Biochemist: What are we looking at, and what are the two starting sequences?

Structural biologist: The target is a HalOD1 output domain-containing protein from Haloarculaceae, a family of salt-loving archaea, and the sequence may be one domain of it. The binder is a 91-residue minibinder.

Target sequence: MASESSRTPGGASGLDRADPGDVIEDVAQVEDGRTLYIAHHDVEEDGLTVTLSLALAAAADSSPTEFLPRFQEYVDPDALDRMFRPQPNGDLRKGGPFQLSIEEYDVEIFNTGRIEIRE

Starting binder sequence: SGEIEEAIERLRRFFYWWLERYAAGRAGGFDSAFGLVKRLFKILEAEIDRAAAEGEDPEEIEELRRELREAQETVERDYREERERQEAAAQ

Every structure and every verdict here comes from computation; nobody has measured binding.

Biochemist: Where does the binder sit?

Structural biologist: On a mostly helical surface of the target. One part is greasy, with V50, L54, L68 and F71; another is acidic, with D76, D78 and D81. T65, E66 and Q72 lie along the site too. Binder helix 1 brings F14, W17 and W18 to target residues around L68, P69 and Q72. Helix 2 brings L36, R39, L40 and I43 to the greasy part, while S32 at its start hydrogen-bonds around D78. The loop between the helices, G28 to F30, also lies near D78.

Biochemist: Take F14D+G29S first, one substitution in helix 1 and one in the loop. Does it improve, impair or maintain binding?

Structural biologist: It likely impairs binding. F14 packs on the target's T65, L68 and P69; D14 keeps T65, now with a hydrogen bond, but loses L68 and P69. G29's backbone hydrogen bond to target D78 gives way to light contact. A small charged side chain is probably a poor replacement for an aromatic ring on a greasy patch, though the pair can't be separated.

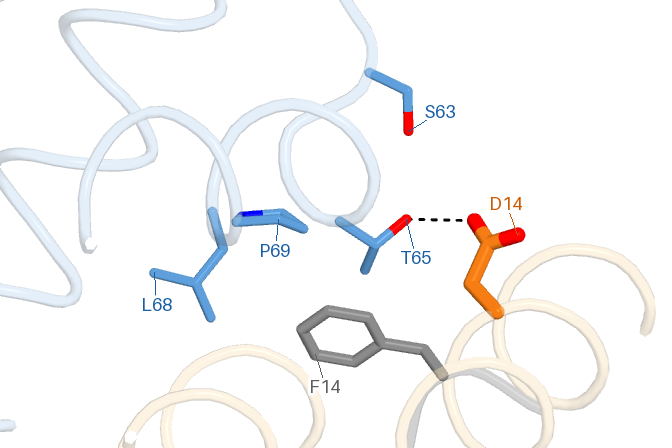
Close-up of F14D, with the old binder side chain in gray, the new one in orange and target residues S63, T65, L68 and P69 in blue. In every panel, a dashed line is a polar contact in that particular model; the text counts only contacts that most of the models share.

Biochemist: Next, E6R+L36I, both on the helices. Is this variant affinity-enhancing, affinity-reducing or neutral?

Structural biologist: Affinity-reducing, and strongly so, by prediction. Residue 6 has no steady target contact before or after. L36 packs on the target's S53, L54, P64 and L68, whereas I36 holds only V50 and L68. Isoleucine is just as greasy, so the difference may lie in its branched shape. The parent sequence stays the start.

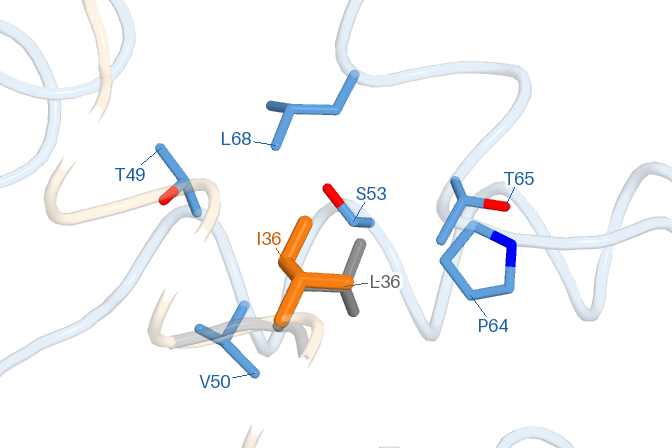
Close-up of L36I, with the old binder laid onto the new pose and target residues T49, V50, S53, P64, T65 and L68.

Biochemist: Could I trouble you to assess L36F+L40F, two helix 2 leucines becoming phenylalanines? A better binder or a worse one?

Structural biologist: A much worse binder, as modelled. In the parent sequence, L36 packs on the target's S53, L54, P64 and L68, and L40 packs on P64. With both rings in place, the prediction settles on no trustworthy pose, so there are no new contacts to compare. Crowding from the extra bulk is a plausible reason.

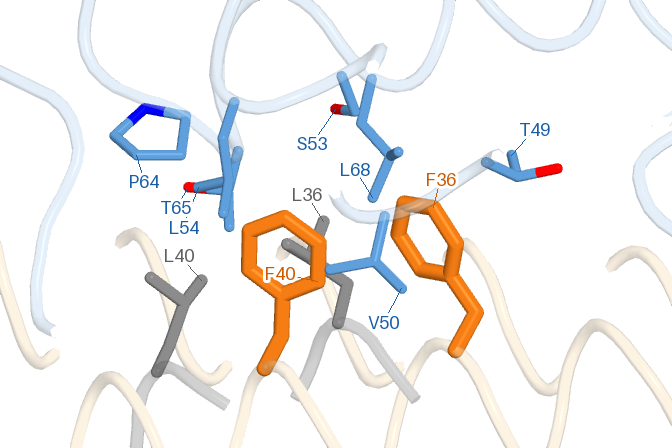
Close-up of L36F and L40F, with target residues T49, V50, S53, L54, P64, T65 and L68.

Biochemist: Is K42R+E47Q, further along helix 2, a weaker or stronger partner for the target?

Structural biologist: Stronger, it appears from the predictions. The contacts don't explain why. Residue 42 has no steady target contact as lysine or arginine, and keeps its positive charge. E47 only grazes the target's R17 and A18; Q47, now uncharged, grazes G14 instead. D31 even loses its backbone hydrogen bond to target D78 as the pose shifts. Both substitutions are carried forward, so the parent sequence now has R42 and Q47.

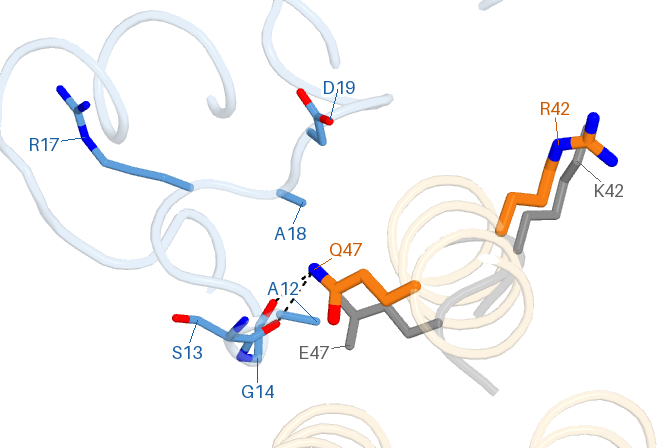
Close-up of E47Q and K42R, with target residues A12, S13, G14, R17, A18 and D19.

Biochemist: On that parent, W18F+E54F trims a helix 1 tryptophan and puts a ring on helix 2. Improve, impair or maintain?

Structural biologist: Likely impairs, by a large margin. W18 packs on the target's L68, P69 and Q72, while E54 has no steady contact. The variant yields no pose worth trusting, so its contacts can't be read. Phenylalanine is smaller than tryptophan and may fill less of the site, but E54F could also be to blame.

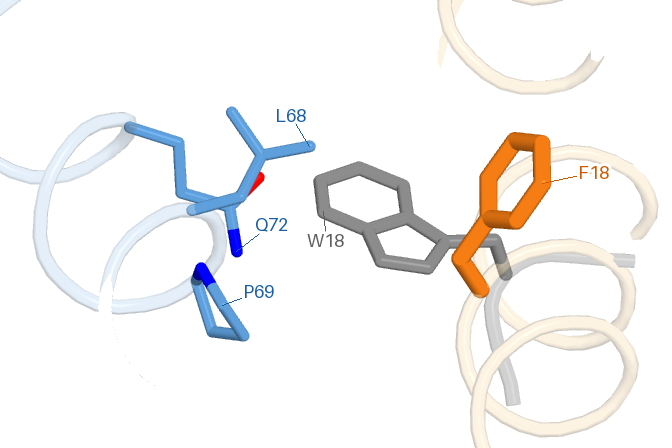
Close-up of W18F, with the variant laid onto the earlier design's pose and target residues L68, P69 and Q72.

Biochemist: How would you classify F14Y+L36M, which touches both helices?

Structural biologist: Affinity-reducing, again predicted to be a large loss. Y14 keeps the target's L68 and picks up Q72, but gives up T65 and P69. M36 keeps V50 and L68, gains T49 and S53, and loses L54 and P64. Binder R10 gains a salt bridge with target E66, yet W18 loses L68 and P69, and S32 loses its hydrogen bond to T49. With gains and losses mixed, the contacts don't settle the cause.

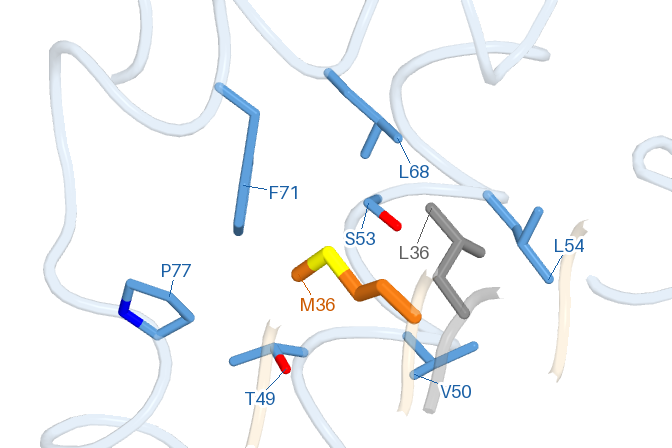
Close-up of L36M, with target residues T49, V50, S53, L54, L68, F71 and P77.

Biochemist: And L11F+E54F: does it turn this into a better or a worse binder?

Structural biologist: A worse binder, the model suggests. L11, in helix 1, packs on target L15; F11 packs on T65 instead. Residue 54 has no steady contact either way. Elsewhere, binder R39 loses a salt bridge with target D46, which may contribute by removing an attraction between opposite charges.

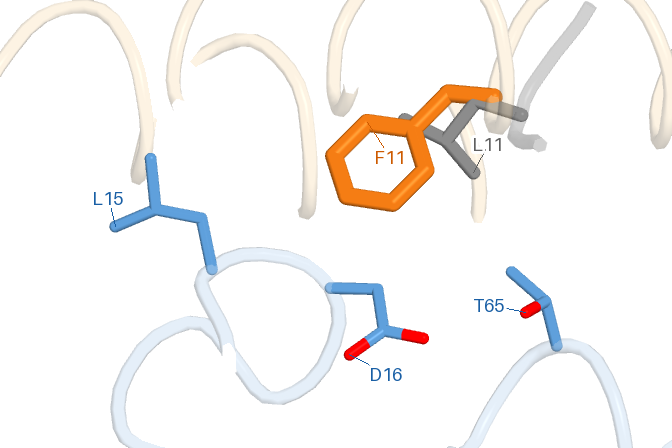
Close-up of L11F, with target residues L15, D16 and T65.

Biochemist: W17F+L40V makes one side chain smaller on each helix. Weaker or stronger?

Structural biologist: Stronger, it appears, again only as predicted. W17 merely grazes target Q72, while F17 packs on it. L40 packs on L15 and P64; V40 keeps P64 alone. The pose shifts, so binder A7 now packs on T65, and R10 on T65 and E66. In exchange, F14 loses T65 and P69, and W18 loses L68. The smaller side chains may allow a closer fit along helix 1, but the pair shares the credit. Both are carried forward: the parent sequence now has F17, V40, R42 and Q47.

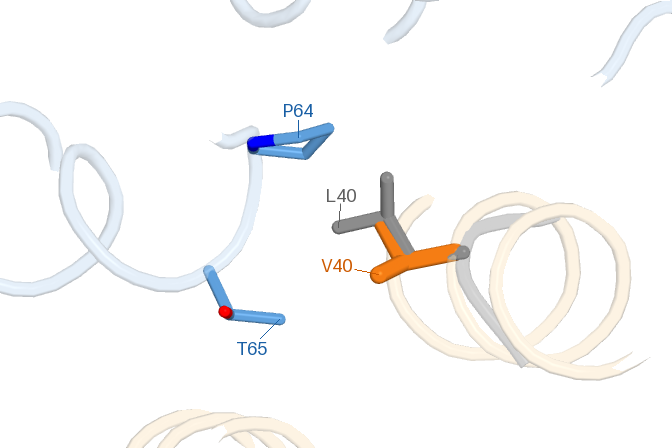
Close-up of L40V, with the old binder laid onto the new pose and target residues P64 and T65.

Biochemist: A7T+G28K, then, in helix 1 and the loop. Improve, impair or maintain?

Structural biologist: Likely impairs, severely. A7 packs on target T65, but T7 has no steady contact. G28 grazes R82, and K28 packs on D76, a sensible pairing of charges that evidently doesn't rescue the variant. R10 loses T65 and E66, F14 trades Q72 for T65 and P69, and binder D31 ends up close to target D78, where like charges should repel.

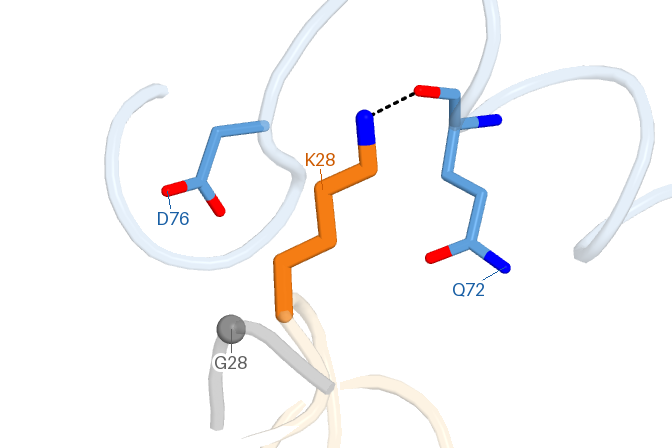
Close-up of G28K, with the old binder laid onto the new pose and target residues Q72 and D76.

Biochemist: Classify R39I+R42N, both in helix 2.

Structural biologist: Affinity-reducing, with a large predicted drop. R39 packs on the target's V50 and L54; I39 keeps only V50. Residue 42 contacts nothing steadily before or after. Nearby, L36 loses F71 and I43 loses L54. The shorter isoleucine probably covers less of this surface than arginine's long chain.

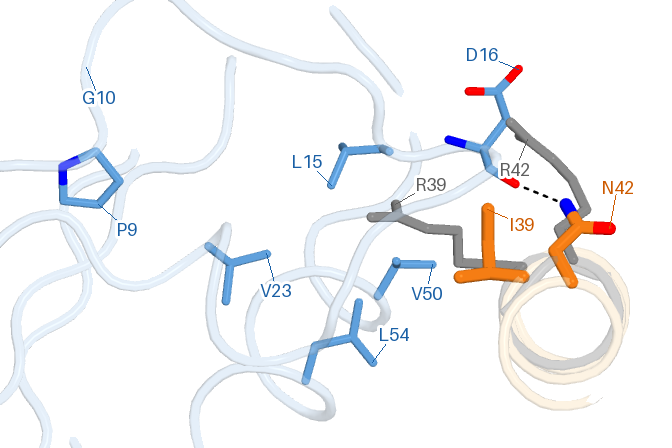
Close-up of R39I and R42N, with target residues P9, G10, L15, D16, V23, V50 and L54.

Biochemist: What about R10H+F14R on helix 1: a better or a worse binder?

Structural biologist: A far worse one, by prediction. H10 keeps R10's hydrogen bond to target T65 but loses the packing on T65 and E66. F14 packs on L68 and Q72, whereas R14 packs on T65 only. W18 moves from Q72 to T65, L68 and P69, while A7 and F17 lose their contacts with T65 and Q72. A charged side chain is likely a poor stand-in for F14 beside L68.

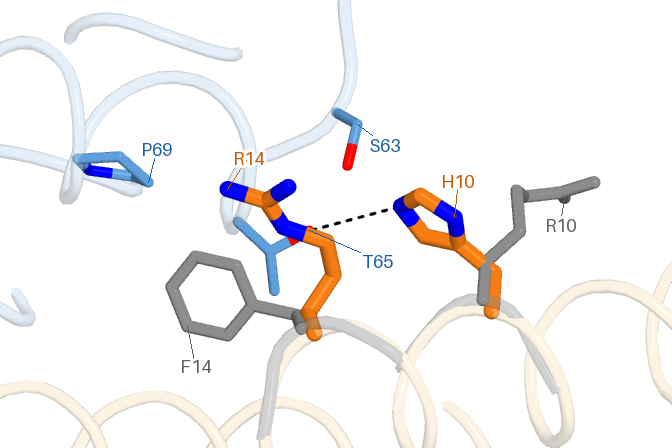
Close-up of R10H and F14R, with the old binder laid onto the new pose and target residues S63, T65 and P69.

Biochemist: Is W18F+S32R a weaker or stronger partner?

Structural biologist: Much weaker, it appears in the model. In the parent sequence, W18 packs on the target's Q72, D76 and P77. S32 packs on P77, D78 and D81 and hydrogen-bonds to both aspartates. The variant gives no dependable pose. Arginine's charge should suit those aspartates, so its much greater size may be the problem, or the loss of W18 may be.

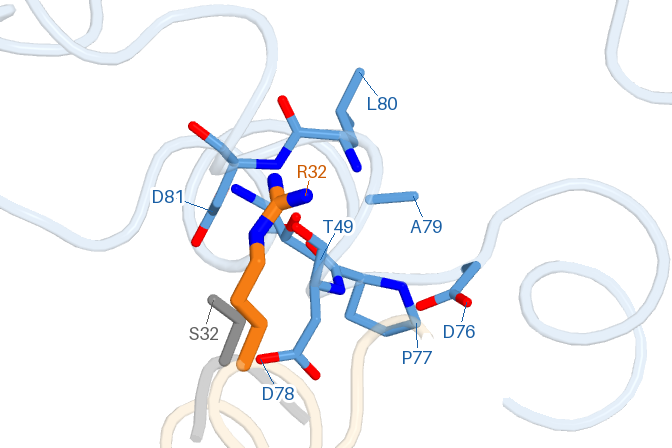
Close-up of S32R, with the variant laid onto the earlier design's pose and target residues T49, D76, P77, D78, A79, L80 and D81.

Biochemist: F14R+R39K puts arginine at 14 again, this time with a lysine in helix 2. Your estimate?

Structural biologist: It likely impairs binding, and badly. F14 packs on target L68 and Q72, and R39 on V50 and L54. The variant's pose is too uncertain to read. R39K keeps the positive charge, so F14R looks the more drastic change, but nothing here isolates it.

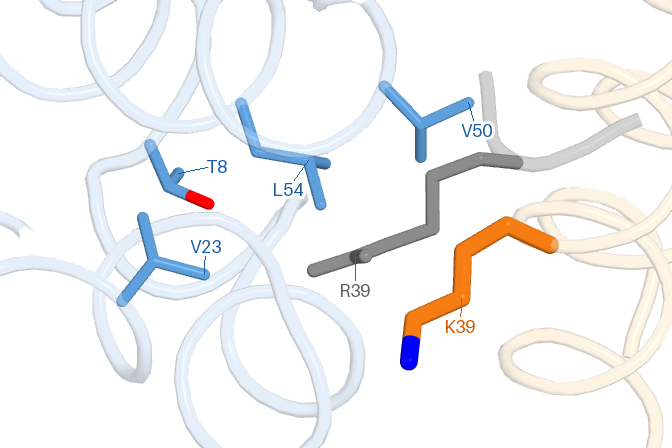
Close-up of R39K, with target residues T8, V23, V50 and L54.

Biochemist: G28P+R42K changes the loop and returns residue 42 to its original lysine. Enhancing, reducing or neutral?

Structural biologist: Affinity-reducing, by a wide predicted margin. G28 grazes target R82, and P28 grazes D76. Residue 42 still has no steady contact. R39 gains a salt bridge with D46, but L36 loses F71. Proline is far more rigid than glycine, which may disturb the loop.

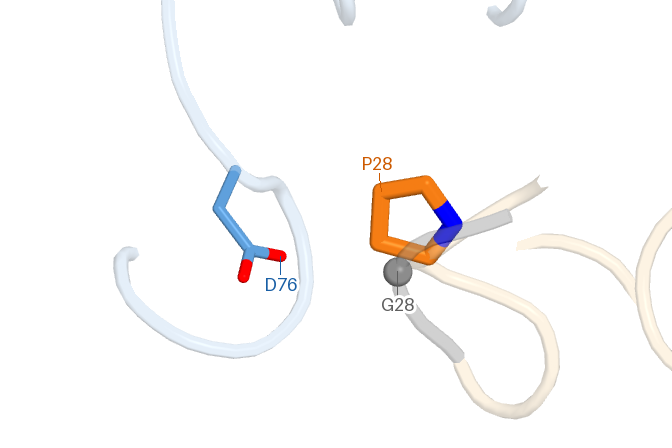
Close-up of G28P, with the old binder laid onto the new pose and target residue D76.

Biochemist: Does G28Q+G29R, in the same loop, make a better or a worse binder?

Structural biologist: Neither; it's predicted to stay comparable, so the parent sequence is kept. Q28 has no steady contact. R29 packs on target D78, an opposite charge, but also sits near R85, a like one. F30 loses its backbone hydrogen bond to D78. These gains and losses may roughly cancel.

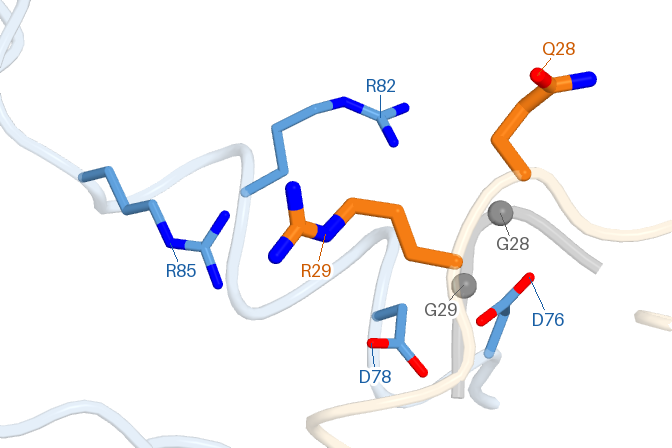
Close-up of G29R and G28Q, with target residues D76, D78, R82 and R85.

Biochemist: And F14V+F17L, which removes two rings from helix 1: weaker or stronger?

Structural biologist: Far weaker, it appears from the predictions. V14 keeps target L68 and gains P69 but loses Q72. L17 loses F17's packing on Q72, and W18 loses D76. The smaller, non-aromatic side chains probably cover Q72 less well.

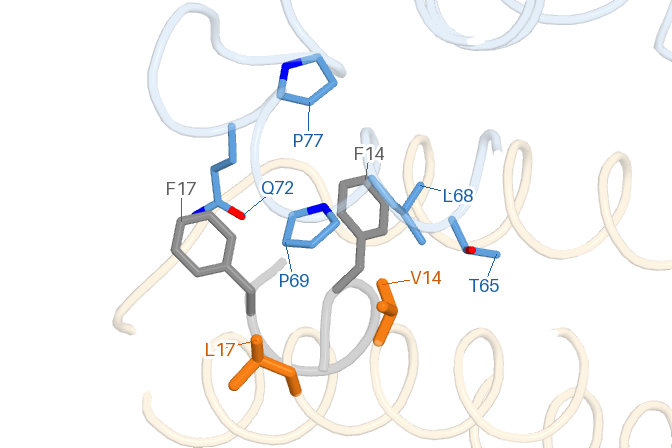
Close-up of F14V and F17L, with target residues T65, L68, P69, Q72 and P77.

Biochemist: So which design comes out on top?

Structural biologist: The parent sequence carrying W17F, L40V, K42R and E47Q. It's predicted to be far better than the start, with a confident modelled interface.

Final binder sequence: SGEIEEAIERLRRFFYFWLERYAAGRAGGFDSAFGLVKRVFRILEAQIDRAAAEGEDPEEIEELRRELREAQETVERDYREERERQEAAAQ

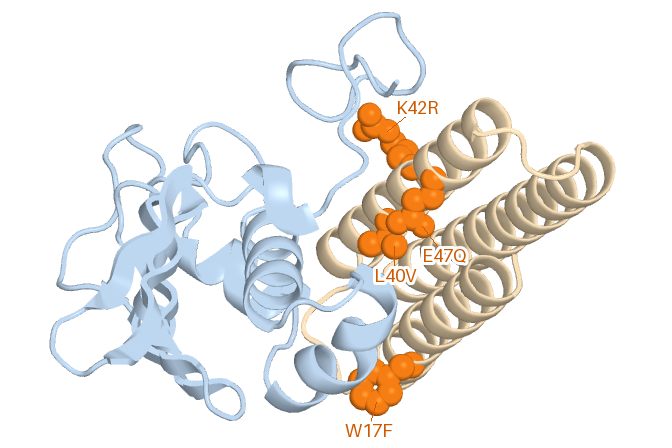
The whole final complex, with the target in pale blue, the binder in pale orange and the side chains that differ from the start as orange spheres.

Biochemist: What does this target want from a binder?

Structural biologist: On helix 1, the predictions favor an aromatic at 14 against L68 and Q72. Phenylalanine is the best seen: aspartate, tyrosine, arginine and valine all sit in losing variants, though always with a partner. They also favor phenylalanine at 17 on Q72, and tryptophan at 18 against Q72, D76 and P77. Small A7 and long, positive R10 fit beside T65 and E66, but their replacements were never tested alone.

On helix 2, they favor leucine at 36 among V50, S53, L68 and F71; isoleucine, phenylalanine and methionine all appear in losing variants. Arginine suits 39, where its long chain packs on V50 and L54, and compact valine suits 40 against P64. Small S32 can hydrogen-bond to D78 and D81, and the backbones of F30, D31 and A33 also bond to D78.

What to avoid is charge at 14, extra bulk at 36 and 40 together, and probably lysine or proline at 28, although glutamine there, paired with G29R, is tolerated. The gain from K42R+E47Q is worth keeping, but the contacts don't explain it. Since every variant pairs two substitutions, these are leanings for single positions, not proofs.